Editing a nanobody against 6-carboxy-5,6,7,8-tetrahydropterin synthase

The target, bacterial 6-carboxy-5,6,7,8-tetrahydropterin synthase: MKTSITKICTFAAAHSLPGHQGKCRELHGHTYTLEVTVKGGVHSKGPAAGMVLDFADLERLMRRAVVDRLDHSHLNEVLDVVPTVEAIAGWAFARLTAQGLQVVRVRLWESPTSYAEVTA

The starting nanobody, numbered sequentially along its chain: QVQLVESGGGSVQPGESLRLSCQASGRIDRLDSMAWYRQAPGKQRELVARIFTSGSAAYGDSAWGRFTISRDNTRNTVYLQMTSLNVEDTAVYYCNGYLFPNGPSLDDPVYWGRGTQVTVSS

This is the structural model for those sequences.
Amino acid sequence: MKTSITKICTFAAAHSLPGHQGKCRELHGHTYTLEVTVKGGVHSKGPAAGMVLDFADLERLMRRAVVDRLDHSHLNEVLDVVPTVEAIAGWAFARLTAQGLQVVRVRLWESPTSYAEVTA
Amino acid sequence: QVQLVESGGGSVQPGESLRLSCQASGRIDRLDSMAWYRQAPGKQRELVARIFTSGSAAYGDSAWGRFTISRDNTRNTVYLQMTSLNVEDTAVYYCNGYLFPNGPSLDDPVYWGRGTQVTVSS
């Protein structure tokens, strides 16, 4: 049996989309909501007994690998691609997967109603 | 700069146990995590186990229930206790260390050992 867990973090950042029509071409900000889902077995003993991974550890990894890089930043200056929500989500997926976690999905909301999702 | 040296590999029969060690030249409590990976002939390298600074661990599917990662910060050593070994566990096992630098940096220090061979044969 495989179990998955999800942790959610938020950050604020600004970007521009140079090829876009309208106001998205101008610098503007979003509050992003980052959801990361990882899978694994449930530990029977040790500090993580009863868990796939301690949520505090998952949150720390999300902050160290992704959020701390992007929060309060100008995304066009810190990423080497046009920072669409799809591109940011893909970048986050790659960085978290590099930690060896079994990442099932990354979902990145750029508003309460709009998100991109990257799956394994 | 951290150097990682694995030891404890060898040849065993199915059902037996081995304990791998990874000695670090620097302080391992300054790393965000340490891990064991393995690579069998013709396969991609895969996570076996990762241990975080809190002492919590994550395990790959192949290691779940049979292997235990632990660490001793006073000896700068990470261990992998492997039990119930089978032929599919034959691989080179690599020690890994990972550190996110402070601030907005694109370069994350990643450290790899040279590997230690584990062979399980009937």

All structures were computed rather than measured, and every verdict on binding is a prediction drawn from the score of a modeled interface.

Trial 1. The edit S56Y, in CDR2, was inferior to the starting design by the score. The nanobody's Ser56 had hydrogen-bonded to Asp57, on a target helix, and rested against it. With tyrosine there, the complex could not be modeled with confidence. Both side chains carry a hydroxyl, but tyrosine holds it at the far end of a large ring, which probably could not fit where serine met the carboxylate at close range. The starting design remained the incumbent, the best design so far.

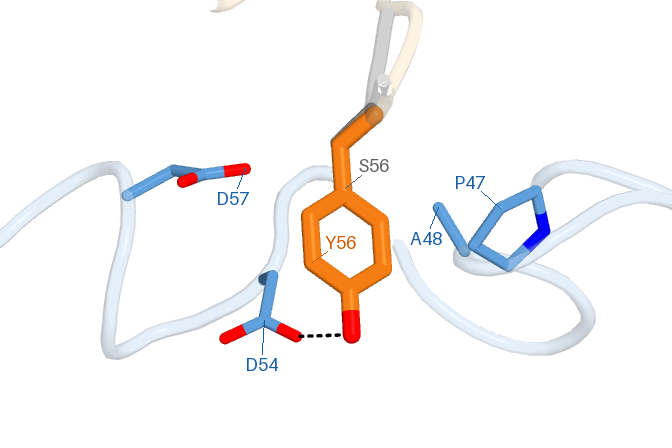
The S56Y edit near target Pro47, Ala48, Asp54 and Asp57, with the old side chain in gray, the new one in orange and the target's residues in blue. The close-ups each come from a single predicted structure, whose polar contacts are dashed; some don't hold up in repeat predictions, and the text doesn't count them.

Trial 2. For S33N, in CDR1, the predicted effect was negative. The nanobody's Ser33 had only grazed target Gln99, and the asparagine variant had no reliable placement on the target. So faint a contact does little to explain the result. The larger amide may have been crowded, or it may have disturbed the loop that also carries the nanobody's Asp32, which formed a salt bridge with target Arg64. Serine was kept.

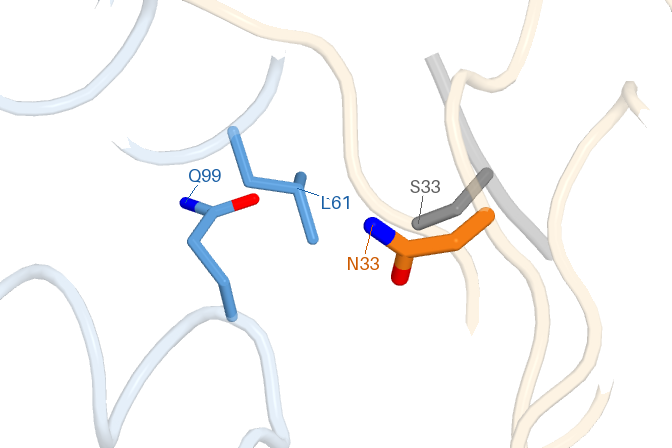
The S33N edit, shown with target Leu61 and Gln99.

Trial 3. L99V, in CDR3, gave a design inferior to the incumbent by the score. The nanobody's Leu99 had made only marginal contact with target Arg64, yet the valine variant yielded no dependable model of the complex. Valine is shorter and branches next to the backbone, so it may have changed how the loop presented its neighbors Tyr98 and Phe100, both of which lay against the target. Leucine stayed.

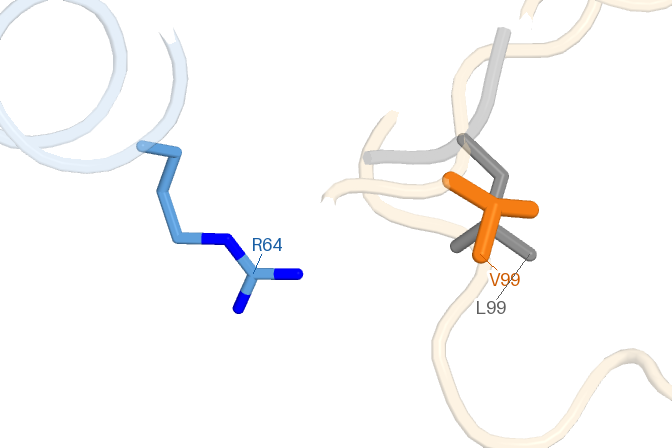
The L99V edit beside target Arg64.

Trial 4. The predicted effect of R50Y, at the start of CDR2, was negative. The nanobody's Arg50 had donated a hydrogen bond to the backbone of target Gln99 and also packed against that residue, at the end of a helix. The tyrosine variant's position on the target was uncertain. Arginine's flexible chain and charged tip suit an exposed backbone carbonyl, and a rigid ring with one hydroxyl probably could not reproduce that geometry. The edit was discarded.

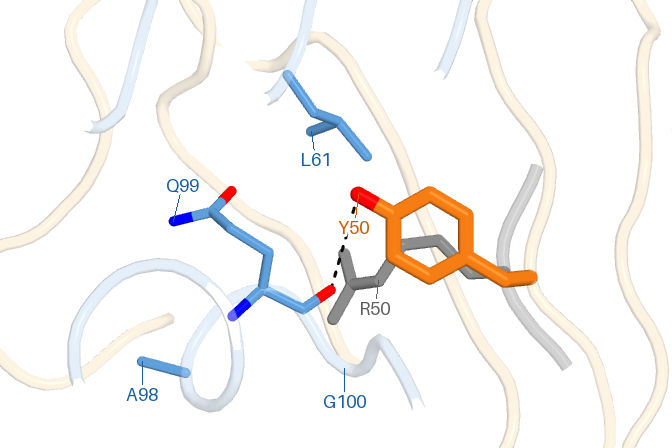
The R50Y edit, with target Leu61, Ala98, Gln99 and Gly100.

Trial 5. R50L, at the same position, was also inferior by the score. Leucine could in principle supply some of the nonpolar contact that arginine made with target Gln99, but its side chain cannot donate a hydrogen bond, and no trustworthy complex emerged. With both an aromatic and an aliphatic replacement scoring lower, the likely requirement was arginine's combination of reach and hydrogen bonding. The incumbent was unchanged.

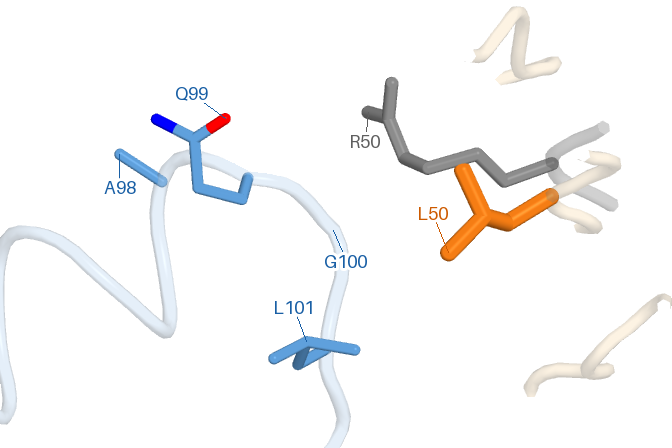
The R50L edit, with target Ala98, Gln99, Gly100 and Leu101.

Trial 6. With F52N, in CDR2, the predicted effect was negative. The nanobody's Phe52 had lain against Leu61, a hydrophobic residue on the same target helix as Asp57. The asparagine variant could not be placed with confidence. A small polar amide covers less of a leucine and is costly to bury without hydrogen-bond partners, which plausibly accounted for the decline. Phenylalanine was retained.

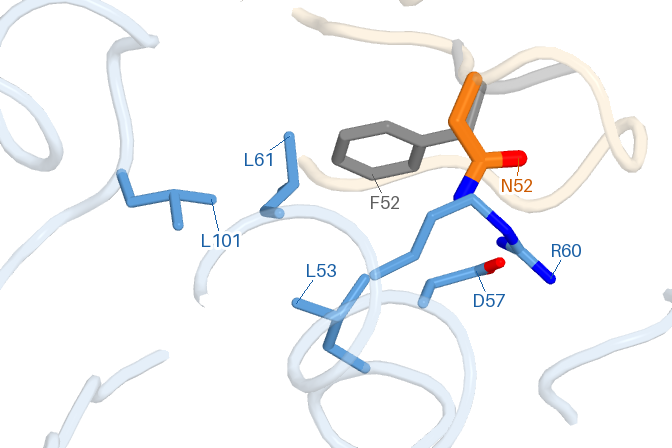
The F52N variant laid onto the earlier design's pose, with target Leu53, Asp57, Arg60, Leu61 and Leu101.

Trial 7. A58I, in CDR2, proved superior to the incumbent by the score. The nanobody's Ala58 had scarcely reached target Leu101, whereas isoleucine packed against both Gly100 and Leu101, in the loop that follows Gln99. Glycine leaves its backbone open to close approach and leucine offers a nonpolar surface, so a larger hydrophobic side chain suited the spot. Isoleucine appears to have filled space that alanine left empty. This variant became the incumbent.

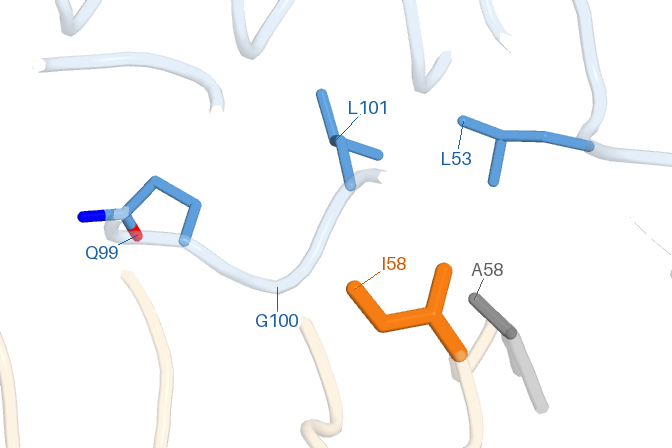
The A58I edit among target Leu53, Gln99, Gly100 and Leu101.

Trial 8. The edit G103E, in CDR3, had a strongly negative predicted effect. The nanobody's Gly103 had hydrogen-bonded through its backbone to target Arg69, and the glutamate variant gave no reliable complex. An acid near an arginine can look attractive, but the existing bond depended on the path of the main chain. Glycine permits backbone angles that other residues strain to adopt, so the edit may have distorted the loop. It was not carried forward.

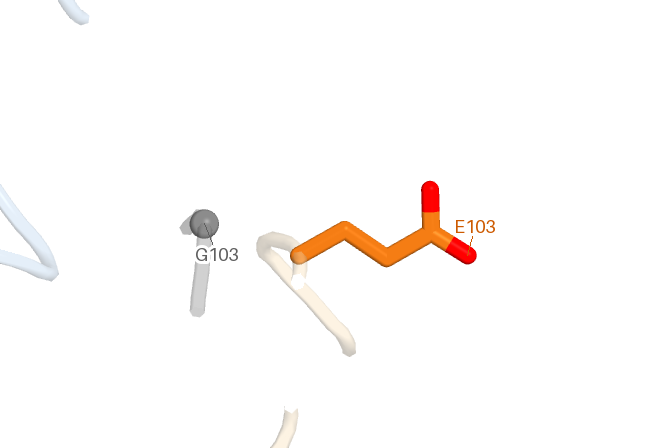
The G103E variant laid onto the earlier design's pose, with no target residue close enough to be drawn.

Trial 9. By the score, F100Q in CDR3 was inferior to the incumbent. The nanobody's Phe100 had packed against target Arg64, Ala65 and Gln99, bridging two helices, while its backbone hydrogen-bonded to Arg64. With glutamine, the arrangement of the two proteins became uncertain. A flat ring can lie across an alanine and the nonpolar stems of long polar side chains, and a flexible amide was probably a poor substitute for that broad surface. Phe100 stayed.

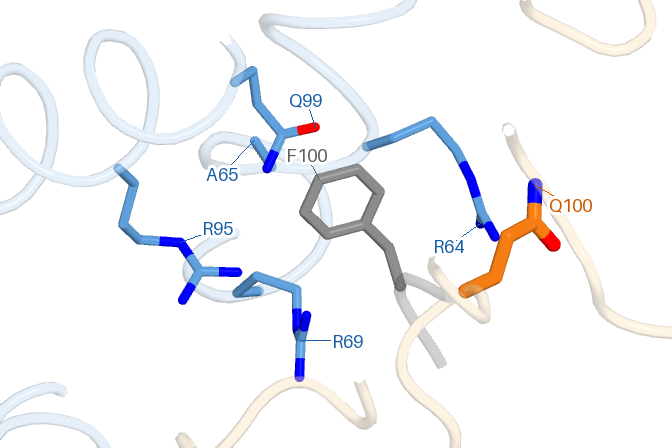
The F100Q variant laid onto the earlier design's pose, with target Arg64, Ala65, Arg69, Arg95 and Gln99.

Trial 10. For I58N, in CDR2, the predicted effect was large and negative. The incumbent's Ile58 had been seated against target Gly100 and Leu101, and the asparagine variant had no dependable fit to the target. Asparagine is not much smaller than isoleucine, but it is polar. The result suggested that the benefit in trial 7 came from hydrophobic surface and shape, rather than from just any side chain larger than alanine. Isoleucine was kept.

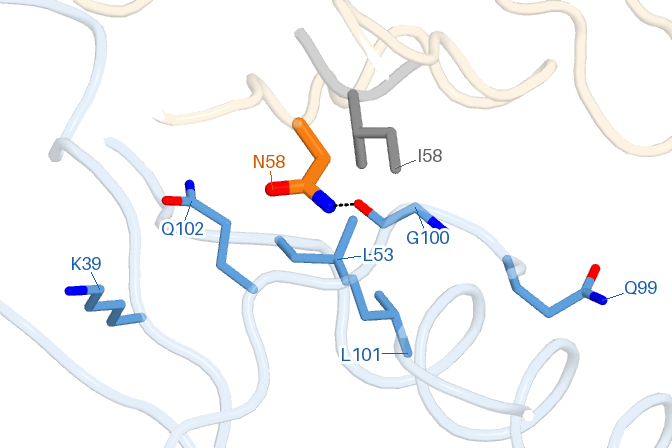
The I58N edit, with target Lys39, Leu53, Gln99, Gly100, Leu101 and Gln102.

Trial 11. G55H, in CDR2, came out inferior by the score. The nanobody's Gly55 had only brushed target Pro47. Histidine packed against that proline, but the whole nanobody shifted. Its Ser56 gained contact with target Leu53, and its Tyr59 gained a backbone hydrogen bond to target Gln102. Meanwhile, its Trp64 came away from target His43, and its Phe100 lost both the backbone bond to target Arg64 and the packing on Ala65. The new contacts apparently did not repay those losses, and the incumbent stood.

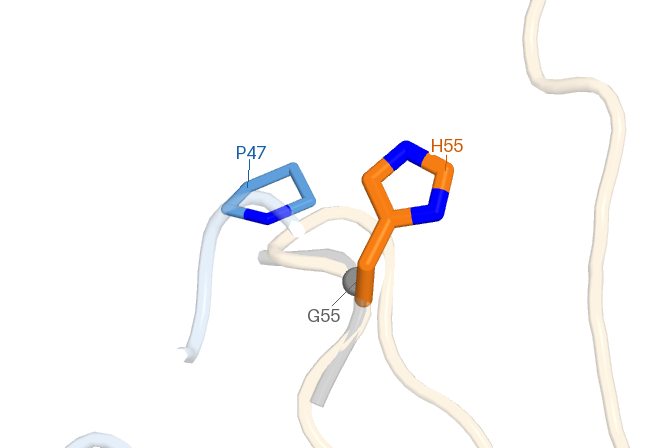
The G55H edit beside target Pro47, with the old binder laid onto the new pose.

Trial 12. The predicted effect of F52L, in CDR2, was positive. The nanobody's phenylalanine had packed against target Leu61, and leucine kept that contact while adding one with Asp57. Read together with the asparagine of trial 6, this suggested that the position needed a hydrophobic side chain but not an aromatic one. The smaller, branched leucine may have fitted more snugly along the helix. The new incumbent carried both A58I and F52L.

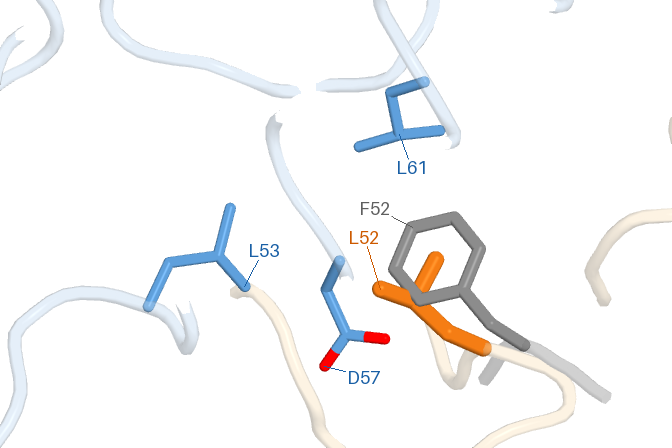
The F52L edit, with target Leu53, Asp57 and Leu61.

Trial 13. F100K, in CDR3, was inferior to the incumbent by the score. Where the nanobody's phenylalanine had packed against three target residues and made a backbone hydrogen bond, lysine kept only a glancing contact with Arg64. The nanobody's Leu106 gained a backbone hydrogen bond to target Arg69, which evidently did not compensate. Lysine also brought a positive charge toward an arginine-rich surface. Since neutral glutamine had scored lower too, loss of the ring's packing was the simpler explanation for both results. Phenylalanine remained.

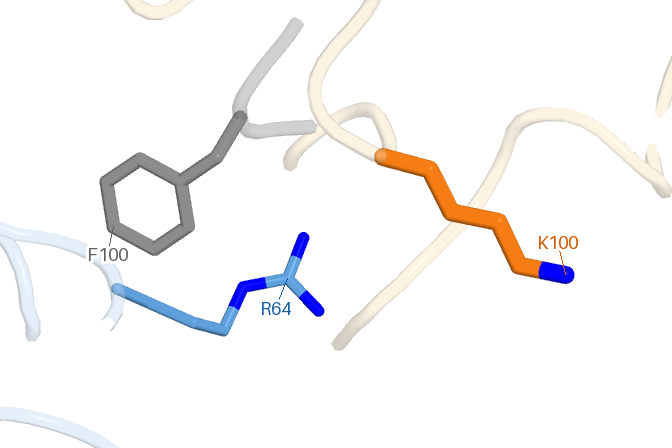
The F100K edit beside target Arg64, with the old binder laid onto the new pose.

Trial 14. I58A, which restored the original CDR2 residue, had a strongly negative predicted effect. It removed the side chain that had packed against target Gly100 and Leu101, and the complex could no longer be modeled reliably. Alanine had been tolerated in the starting design, so the nanobody may have come to depend more on Ile58 once position 52 was leucine. Among the three residues tried at position 58, the large hydrophobic one was favored, and it was retained.

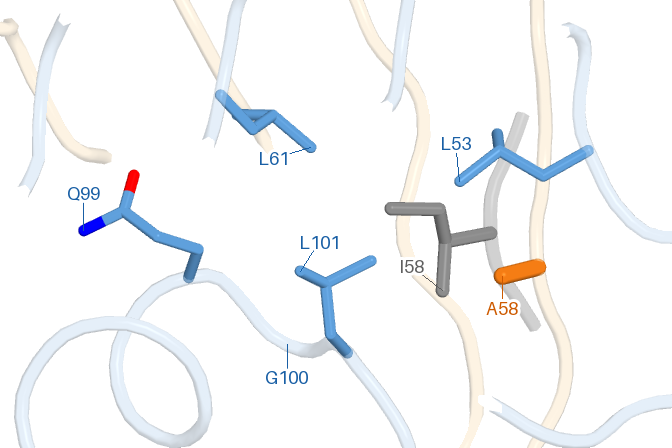
The I58A edit, with target Leu53, Leu61, Gln99, Gly100 and Leu101.

Trial 15. P109E, in CDR3, was far superior to the incumbent by the score. Neither proline nor glutamate made a steady contact with the target. Elsewhere, the nanobody's Ser105 lost a backbone hydrogen bond to target Arg69, and its Leu106 stopped packing against target Val78. These contacts do not explain the gain. Removing proline may have let the loop settle differently, or the added negative charge may have complemented the target's arginines from a distance. The edit was kept.

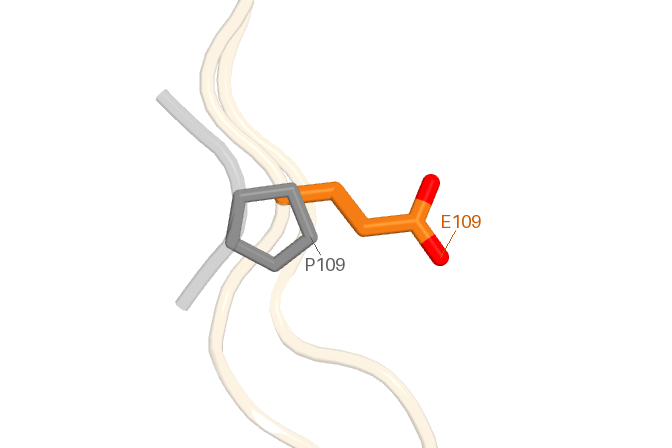
The P109E edit, with no target residue close enough to be drawn.

The best design overall combined F52L, A58I and P109E. It was far superior to the starting nanobody by the score, and its interface was predicted with confidence.

Its sequence: QVQLVESGGGSVQPGESLRLSCQASGRIDRLDSMAWYRQAPGKQRELVARILTSGSAIYGDSAWGRFTISRDNTRNTVYLQMTSLNVEDTAVYYCNGYLFPNGPSLDDEVYWGRGTQVTVSS

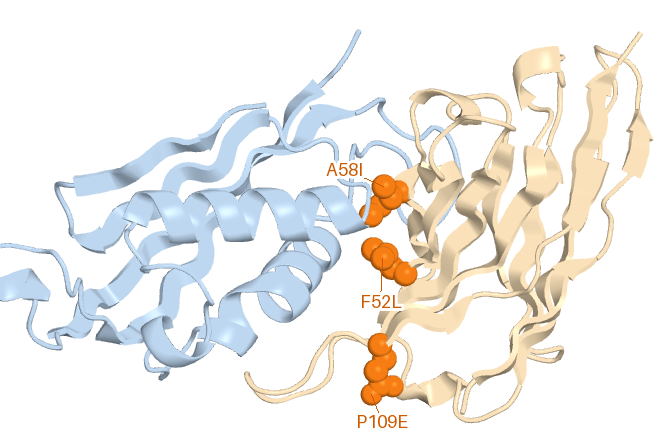
The whole final complex, with the target in pale blue, the nanobody in pale orange and the side chains that differ from the start as orange spheres.

Against this target, the predictions favor hydrophobic side chains of the right shape at three nanobody positions. These are leucine at 52 against target Asp57 and Leu61, isoleucine at 58 against target Gly100 and Leu101, and phenylalanine at 100 across target Arg64, Ala65 and Gln99. Around them, they favor Arg50 for its hydrogen bond to the backbone of target Gln99, and a small hydroxyl at 56, which joined the nanobody's Ser54 in bonding to target Asp57.

The target's arginines were met by acidic and polar groups. In the final model, the nanobody's Asp32 and Asn102 engaged Arg64, its Asp108 formed salt bridges with Arg69 and Arg95, and its Leu106 backbone bonded to Arg69. The nanobody's Tyr98 and Pro104 packed against target Gln99 and Val78, respectively. From the framework, Leu47 lay on target Gly100, Asp61 paired with target Lys2 and Gln102, and Trp64 covered target Gly41, Val42 and His43. The residues making these contacts were never edited, so their individual worth is untested.

The predictions argue against polar side chains at nanobody positions 52, 58 and 100, against shrinking 58, and against bulky rings at 55 and 56. They also favor keeping Ser33, Leu99 and Gly103, whose side chains offered the target little or nothing but whose replacements scored lower. At 109 they favor glutamate over proline, probably through an indirect effect.